Mutations in a nanobody against a putative Vibrio quinol monooxygenase

A lysine with an accessible backbone marked the site on the target, a putative quinol monooxygenase from Vibrio. It lay on a β-strand beside helices bearing aromatic and polar side chains. All structures and binding effects described here were computed, and none was measured.

Target sequence: MYAVIVNFDIVPDEFDAFLPQMKANANASLQEPQCEQFDVCWNEGENTVFLYELYHSEEAFQFHLETAHFKHFNETTHHMISGKRITCFSQVHQNTRSDNS

Starting nanobody: QVQLVESGGGLVQAGDSLRLSCAASGRTSSLYNMAWFRQAPGKEREFVAAIELKFGIPYYADSVRGRFTISKDNAKNTVNLRMNSLKSEDTAIYYCAAISNDYLPLFEKEENYDYWGQGTQVTVSS

In silico complex, binder last:
Amino acid sequence: MYAVIVNFDIVPDEFDAFLPQMKANANASLQEPQCEQFDVCWNEGENTVFLYELYHSEEAFQFHLETAHFKHFNETTHHMISGKRITCFSQVHQNTRSDNS
Amino acid sequence: QVQLVESGGGLVQAGDSLRLSCAASGRTSSLYNMAWFRQAPGKEREFVAAIELKFGIPYYADSVRGRFTISKDNAKNTVNLRMNSLKSEDTAIYYCAAISNDYLPLFEKEENYDYWGQGTQVTVSS
């Protein structure tokens, strides 16, 4: 498993336009055979977005970067992003909550 | 520290192609983004192209999209700008610049860049 953490700071006037495009990219990314999870997190009024992305491998993440939906997202939104930090992890202890908790 | 050295500038005819190179040296592992800016006589310096270095994602100003291609050569710590279909309006000093922060700001803004080359002249005659 290969984890990708992304933190975005969004130009305040662009946040309402950014969020739907990020959600569309997340939904399309989950259709990639090797994308396991793609969460989009934010708080109202903070103009920040947090992503948790989980791929089967680093190669699966490289494939994601070549998809039409990622390229479209990147081209249409880069001017909305006032800051971005990306952190990747090659080792993941993946846990899922038990159903009988 | 990081040093940036541009090369490949010169005098060409309108419609020609030219390839600029920017060689980075020093603590190059600290670089996250490299870009080209240009300044024509009597004008403000303007953004041309950038490349995010970890994944090779390119970005272009509207005025050059489709004509210019930015790319990286990891083996040489070099970023290249291939300029096709050159116009007299492309005449400028071309500067290489780099960001050394893993927090990537708006890369079209020159004030966000930590390192700058000395520039290379490109002159396009009609």

Residues are numbered sequentially along each chain, without an antibody numbering scheme. The nanobody's CDR3 ran along the strand around target K84, while CDR2 mainly faced the helices. Every mutation was made in the nanobody and compared with the baseline, the best design up to that point.

Design 1. P105->R replaced a CDR3 proline that only grazed target S82 and G83. The mutation was predicted to be strongly deleterious, and no reliable binding pose emerged. Such faint contacts did not explain the loss, although proline may have held the loop in shape.

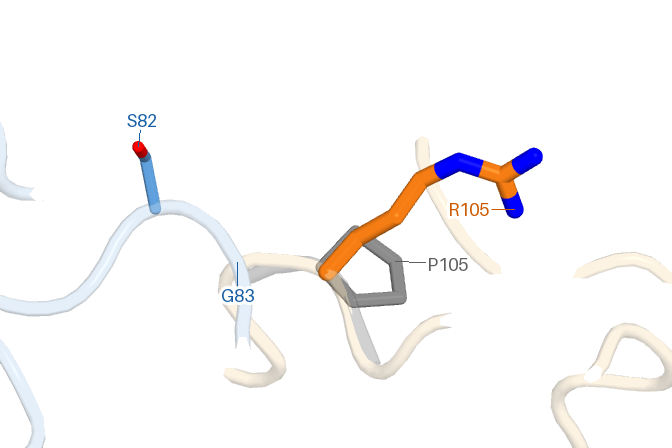
P105->R is shown near target S82 and G83, with the old side chain gray, the new one orange and target residues blue. The close-ups each come from a single predicted structure, whose polar contacts are dashed; a bond that most other predictions lack is treated as absent in the text.

Design 2. L104->I altered the CDR3 residue whose backbone hydrogen-bonded to that of target K84. Its predicted effect was neutral, and leucine was retained. Isoleucine made the same bond, suggesting that a similarly sized hydrophobic side chain preserved the local geometry.

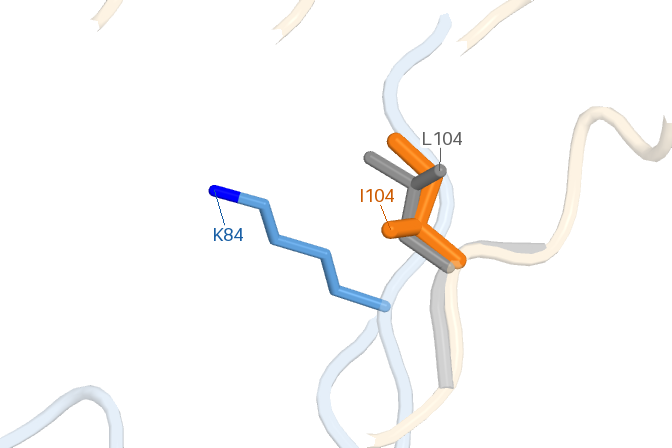
L104->I is shown beside target K84.

Design 3. Y59->D removed a CDR2 tyrosine that hydrogen-bonded to target N74 and packed against N74 and H78. The prediction was strongly deleterious, with no dependable pose. A short, charged side chain may have been costly to shield from water against this helix.

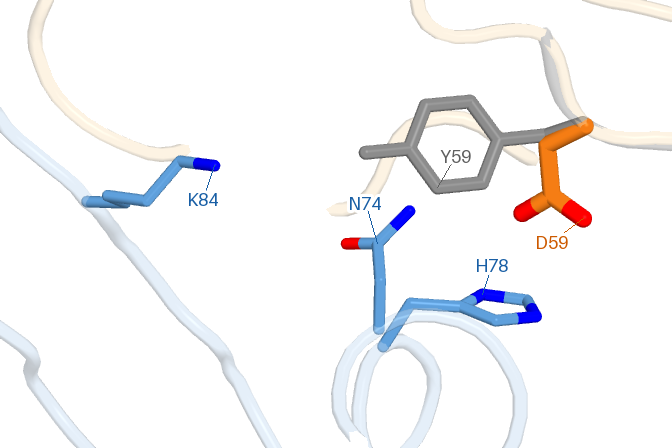
Y59->D is overlaid on the earlier design's pose, near target N74, H78 and K84.

Design 4. L106->R exchanged a CDR3 leucine that rested against target I81 and S82. This was predicted to be beneficial and became the baseline. Arginine hydrogen-bonded to the backbone of target H79, packed on S82 and formed a backbone-to-backbone bond with S82. Elsewhere, nanobody L104 gained packing on target K84, while nanobody F55 lost touch with target I86. A long hydrogen-bond donor probably suited the exposed backbone near the helix end better than leucine did.

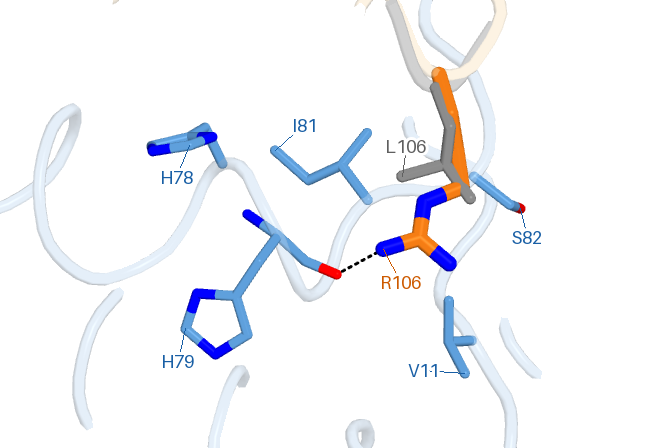
L106->R is shown among target H78, H79, I81 and S82.

Design 5. F55->R and P58->N were combined in CDR2, where the phenylalanine packed against target F61, L65 and C88 and the proline brushed target N74. The pair was predicted to be strongly deleterious and yielded no credible pose. A charge on the hydrophobic patch or a loosened loop could have been responsible, but the two were not separated.

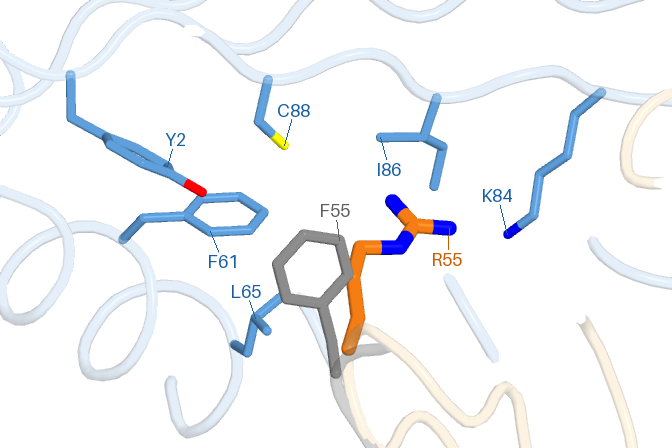
F55->R is overlaid on the earlier design's pose, near target F61, L65, I86 and C88.

Design 6. Y59->L was paired with F107->Y in CDR3. Both original rings lay against target H78, and the tyrosine also packed on target N74 and hydrogen-bonded to N74 and K84. The combination was predicted to be neutral and was not kept. L59 retained the H78 packing without the hydrogen bonds, while Y107 only skimmed K84. The original contacts thus appeared replaceable, although opposing effects could have cancelled.

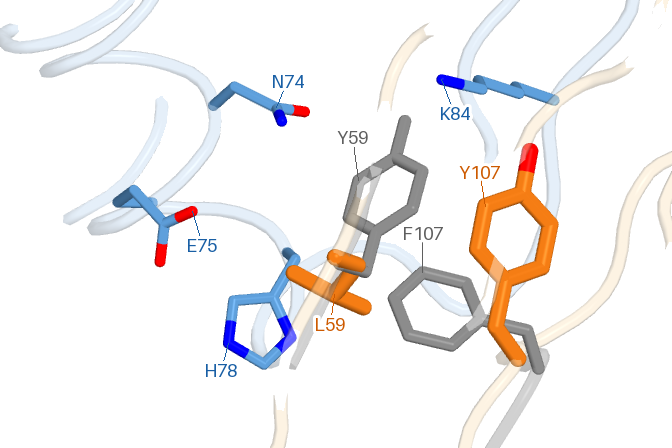
Y59->L and F107->Y are shown with target N74, E75, H78 and K84.

Design 7. D102->G and F107->M changed CDR3 residues that, respectively, formed a salt bridge with target R85 and packed on target H78. Together they were predicted to be strongly deleterious, leaving no reliable pose. The lost charge, the flexibility of glycine or the missing ring could each have contributed.

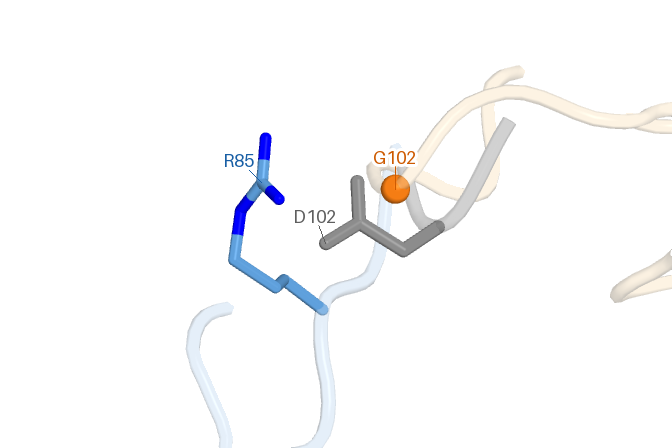
D102->G is shown opposite target R85.

Design 8. D102->Y, made alone, replaced the aspartate paired with target R85. Here the predicted effect was strongly deleterious, and the nanobody could not be placed with confidence. A bulky neutral ring was probably a poor substitute for a carboxylate opposite arginine.

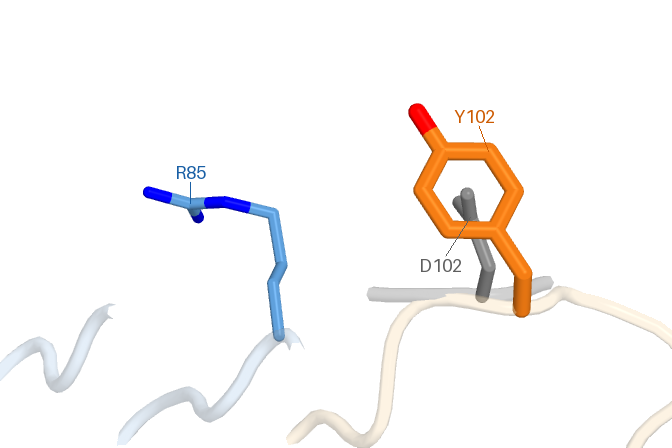
D102->Y is shown opposite target R85.

Design 9. Y103->S and L104->P altered adjacent CDR3 residues. The tyrosine hydrogen-bonded to target D9 and packed on D9 and G83, while the leucine packed on target K84 and bonded to its backbone. The double mutation was predicted to be strongly deleterious, with no settled pose. Serine lacks tyrosine's reach and proline lacks a backbone NH, so either might have disrupted the fit along the strand.

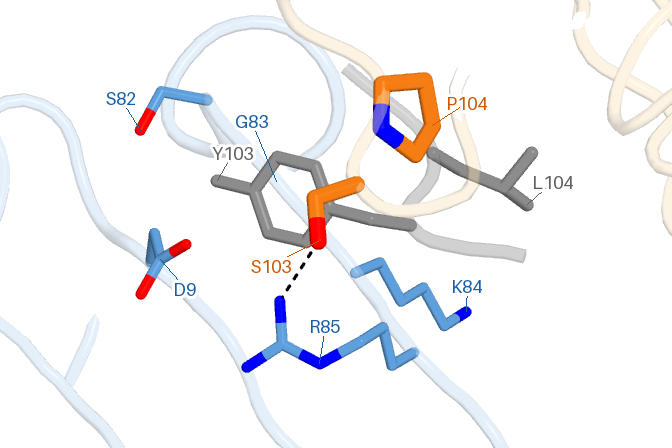
Y103->S and L104->P are shown with target D9, G83, K84 and R85.

Design 10. L104->A shortened the leucine that lay against target K84 and shared a backbone hydrogen bond with it. The change was predicted to be strongly deleterious, and no trustworthy pose remained. Alanine can make the same backbone bond, so this result and the earlier tolerance of isoleucine suggested that hydrophobic bulk supported the packing or the loop shape.

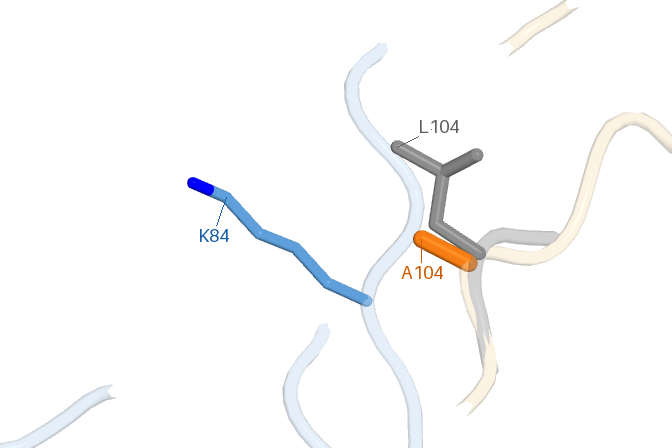
L104->A is shown beside target K84.

Design 11. Y103->R replaced the tyrosine that contacted target G83 and hydrogen-bonded to target D9. A strongly deleterious effect was predicted, without a dependable pose. Although arginine could in principle pair with D9, it would also bring positive charge near target R85 and remove a ring that probably fitted the strand surface.

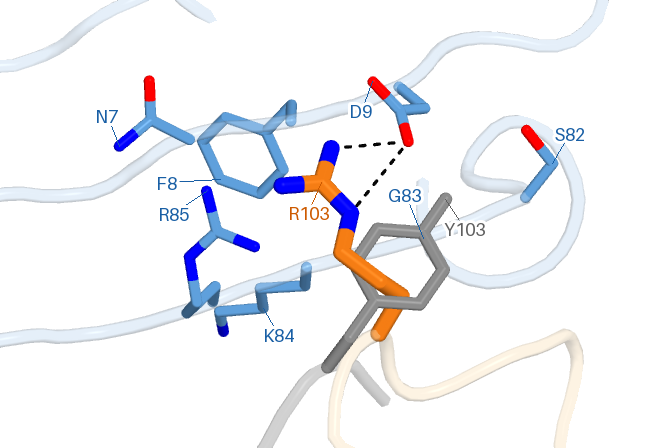
Y103->R is shown near target D9, G83, K84 and R85.

Design 12. F55->T substituted a small residue for the CDR2 ring lying on target F61, L65 and C88. The mutation was predicted to be beneficial and was carried forward as the baseline. Threonine packed on target F61 and I86, and its backbone hydrogen-bonded to target Q62. Nanobody E52 gained a salt bridge with target K84, and nanobody Y103 gained packing on target R85. The smaller side chain may have let CDR2 settle more favorably while keeping some nonpolar contact.

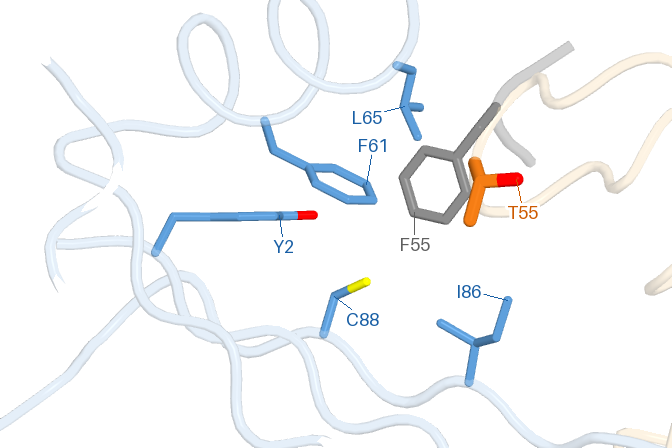
F55->T is shown with target F61, L65, I86 and C88.

Design 13. N33->Q in CDR1 accompanied Y59->Q. The asparagine had no persistent target contact, whereas the tyrosine packed on target N74 and H78 and hydrogen-bonded to target K84. The pair was predicted to be beneficial, and both mutations entered the baseline. Q59 and the backbone of nanobody P58 hydrogen-bonded to target N74, and nanobody Y103 gained packing on target K84. A neutral amide plausibly complemented N74, but Q33, though still without steady contact, could have contributed indirectly.

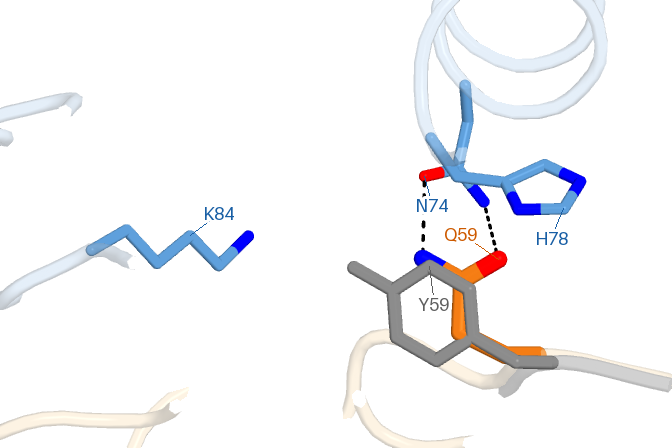
Y59->Q is shown with target N74, H78 and K84.

Design 14. Q59->N and D102->Y changed the glutamine bonded to target N74 and the aspartate that packed and paired with target R85. This combination was predicted to be deleterious. N59 kept the hydrogen bond, and Y102 packed on R85 without a salt bridge. Nanobody framework residue R65 lost its salt bridge with target E75, and nanobody Y103 lost its packing on target D9. Design 8 made the lost aspartate a likely cause, though the shorter amide may also have mattered.

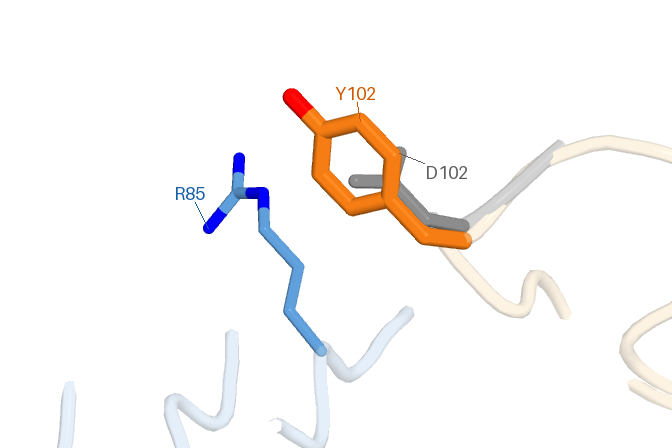
D102->Y is shown beside target R85.

Design 15. I57->T altered a CDR2 isoleucine nestled against target L65 and F70. The predicted result was strongly deleterious, and no reliable pose was found. Threonine kept the branched shape but was smaller and more polar, which probably suited these hydrophobic neighbors poorly.

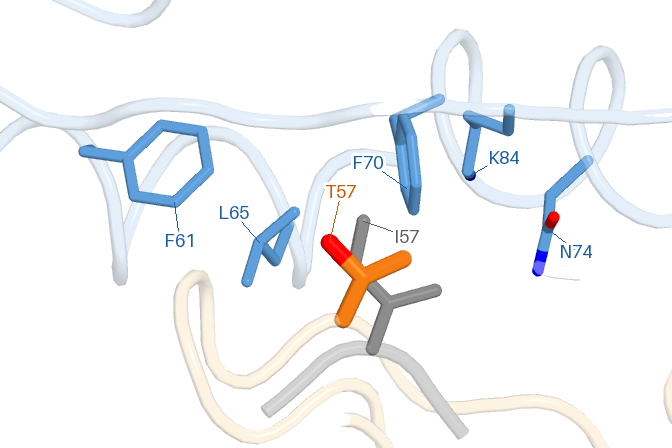
I57->T is shown near target F61, L65 and F70.

Design 16. T55->Y was combined with R106->K. The threonine packed on target F61 and I86 and bonded through its backbone to target Q62, while the arginine touched target S82 and bonded to the H79 backbone. The pair was predicted to be strongly deleterious. K106 preserved both contacts, and Y55 kept the packing and traded the Q62 bond for packing on target C88 and a bond to its backbone. Nanobody L104 regained packing on target K84, but nanobody E52 lost its salt bridge to K84, and nanobody K54 and Y103 lost packing on target C88 and D9, respectively. The larger ring may have displaced CDR2, although an effect of lysine could not be excluded.

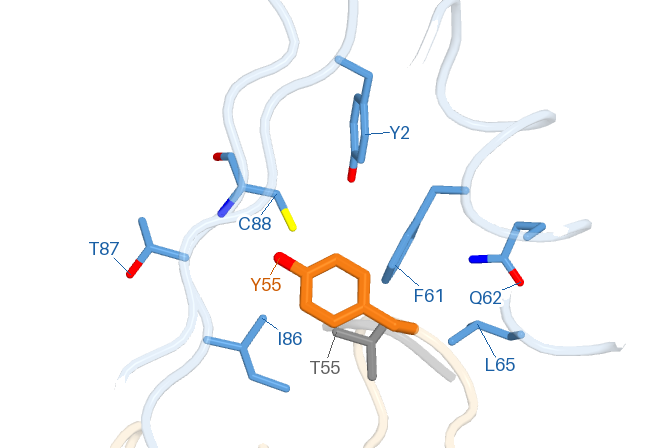
T55->Y is shown with target F61, Q62, I86 and C88.

Design 17. L104->K and F107->G replaced the leucine bonded to the target K84 backbone and the phenylalanine resting on target H78. The outcome was predicted to be strongly deleterious, with no credible pose. Placing lysine beside K84 or stripping the ring from position 107 could each have unsettled CDR3.

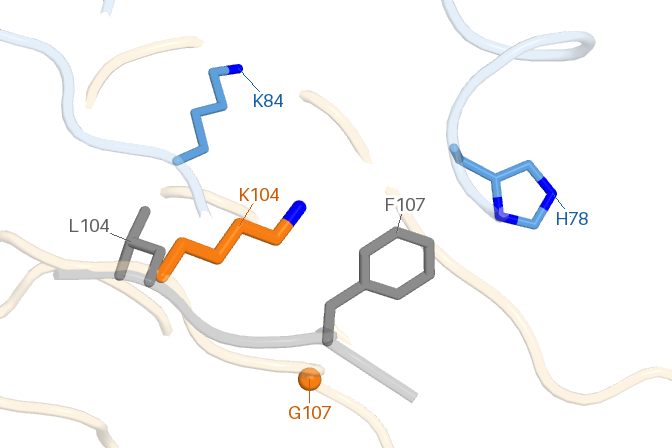
L104->K and F107->G are shown with target H78 and K84.

Design 13 was the best overall, carrying N33->Q, F55->T, Y59->Q and L106->R. It was predicted to bind far better than the starting nanobody, and its modelled interface was of moderate confidence.

Final nanobody: QVQLVESGGGLVQAGDSLRLSCAASGRTSSLYQMAWFRQAPGKEREFVAAIELKTGIPQYADSVRGRFTISKDNAKNTVNLRMNSLKSEDTAIYYCAAISNDYLPRFEKEENYDYWGQGTQVTVSS

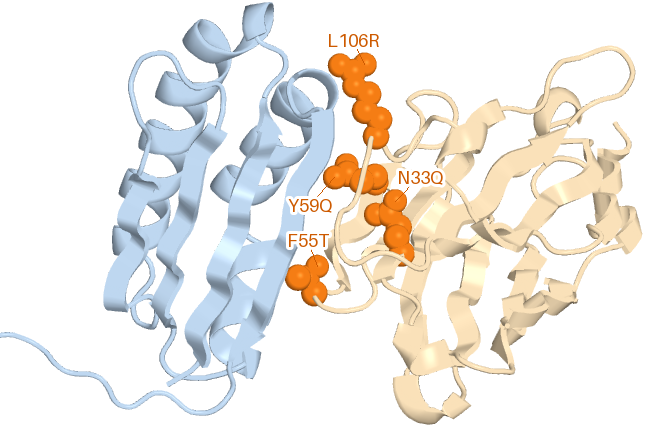
The final complex is shown with the target pale blue, the nanobody pale orange and the side chains that differ from the start as orange spheres.

Along the target strand, the predictions favored a CDR3 with aspartate at 102 opposite target R85, tyrosine at 103 reaching target D9, and leucine or isoleucine at 104 bonded to the target K84 backbone. They also favored keeping proline at 105, using arginine at 106 to reach the target H79 backbone, and retaining an aromatic ring at 107, where phenylalanine met target H78.

In CDR2, they favored a small threonine at 55 against target F61 and I86, a hydrophobic isoleucine at 57 against target L65 and F70, and glutamine at 59 facing target N74, the last tested only together with Q33. Salt bridges from nanobody E52 and R65 to target K84 and E75 completed the modelled interface, though neither residue was mutated. The clearest changes to avoid were aspartate at 59, a smaller polar residue at 57, loss of the acid at 102, alanine at 104, and arginine at 103 or 105.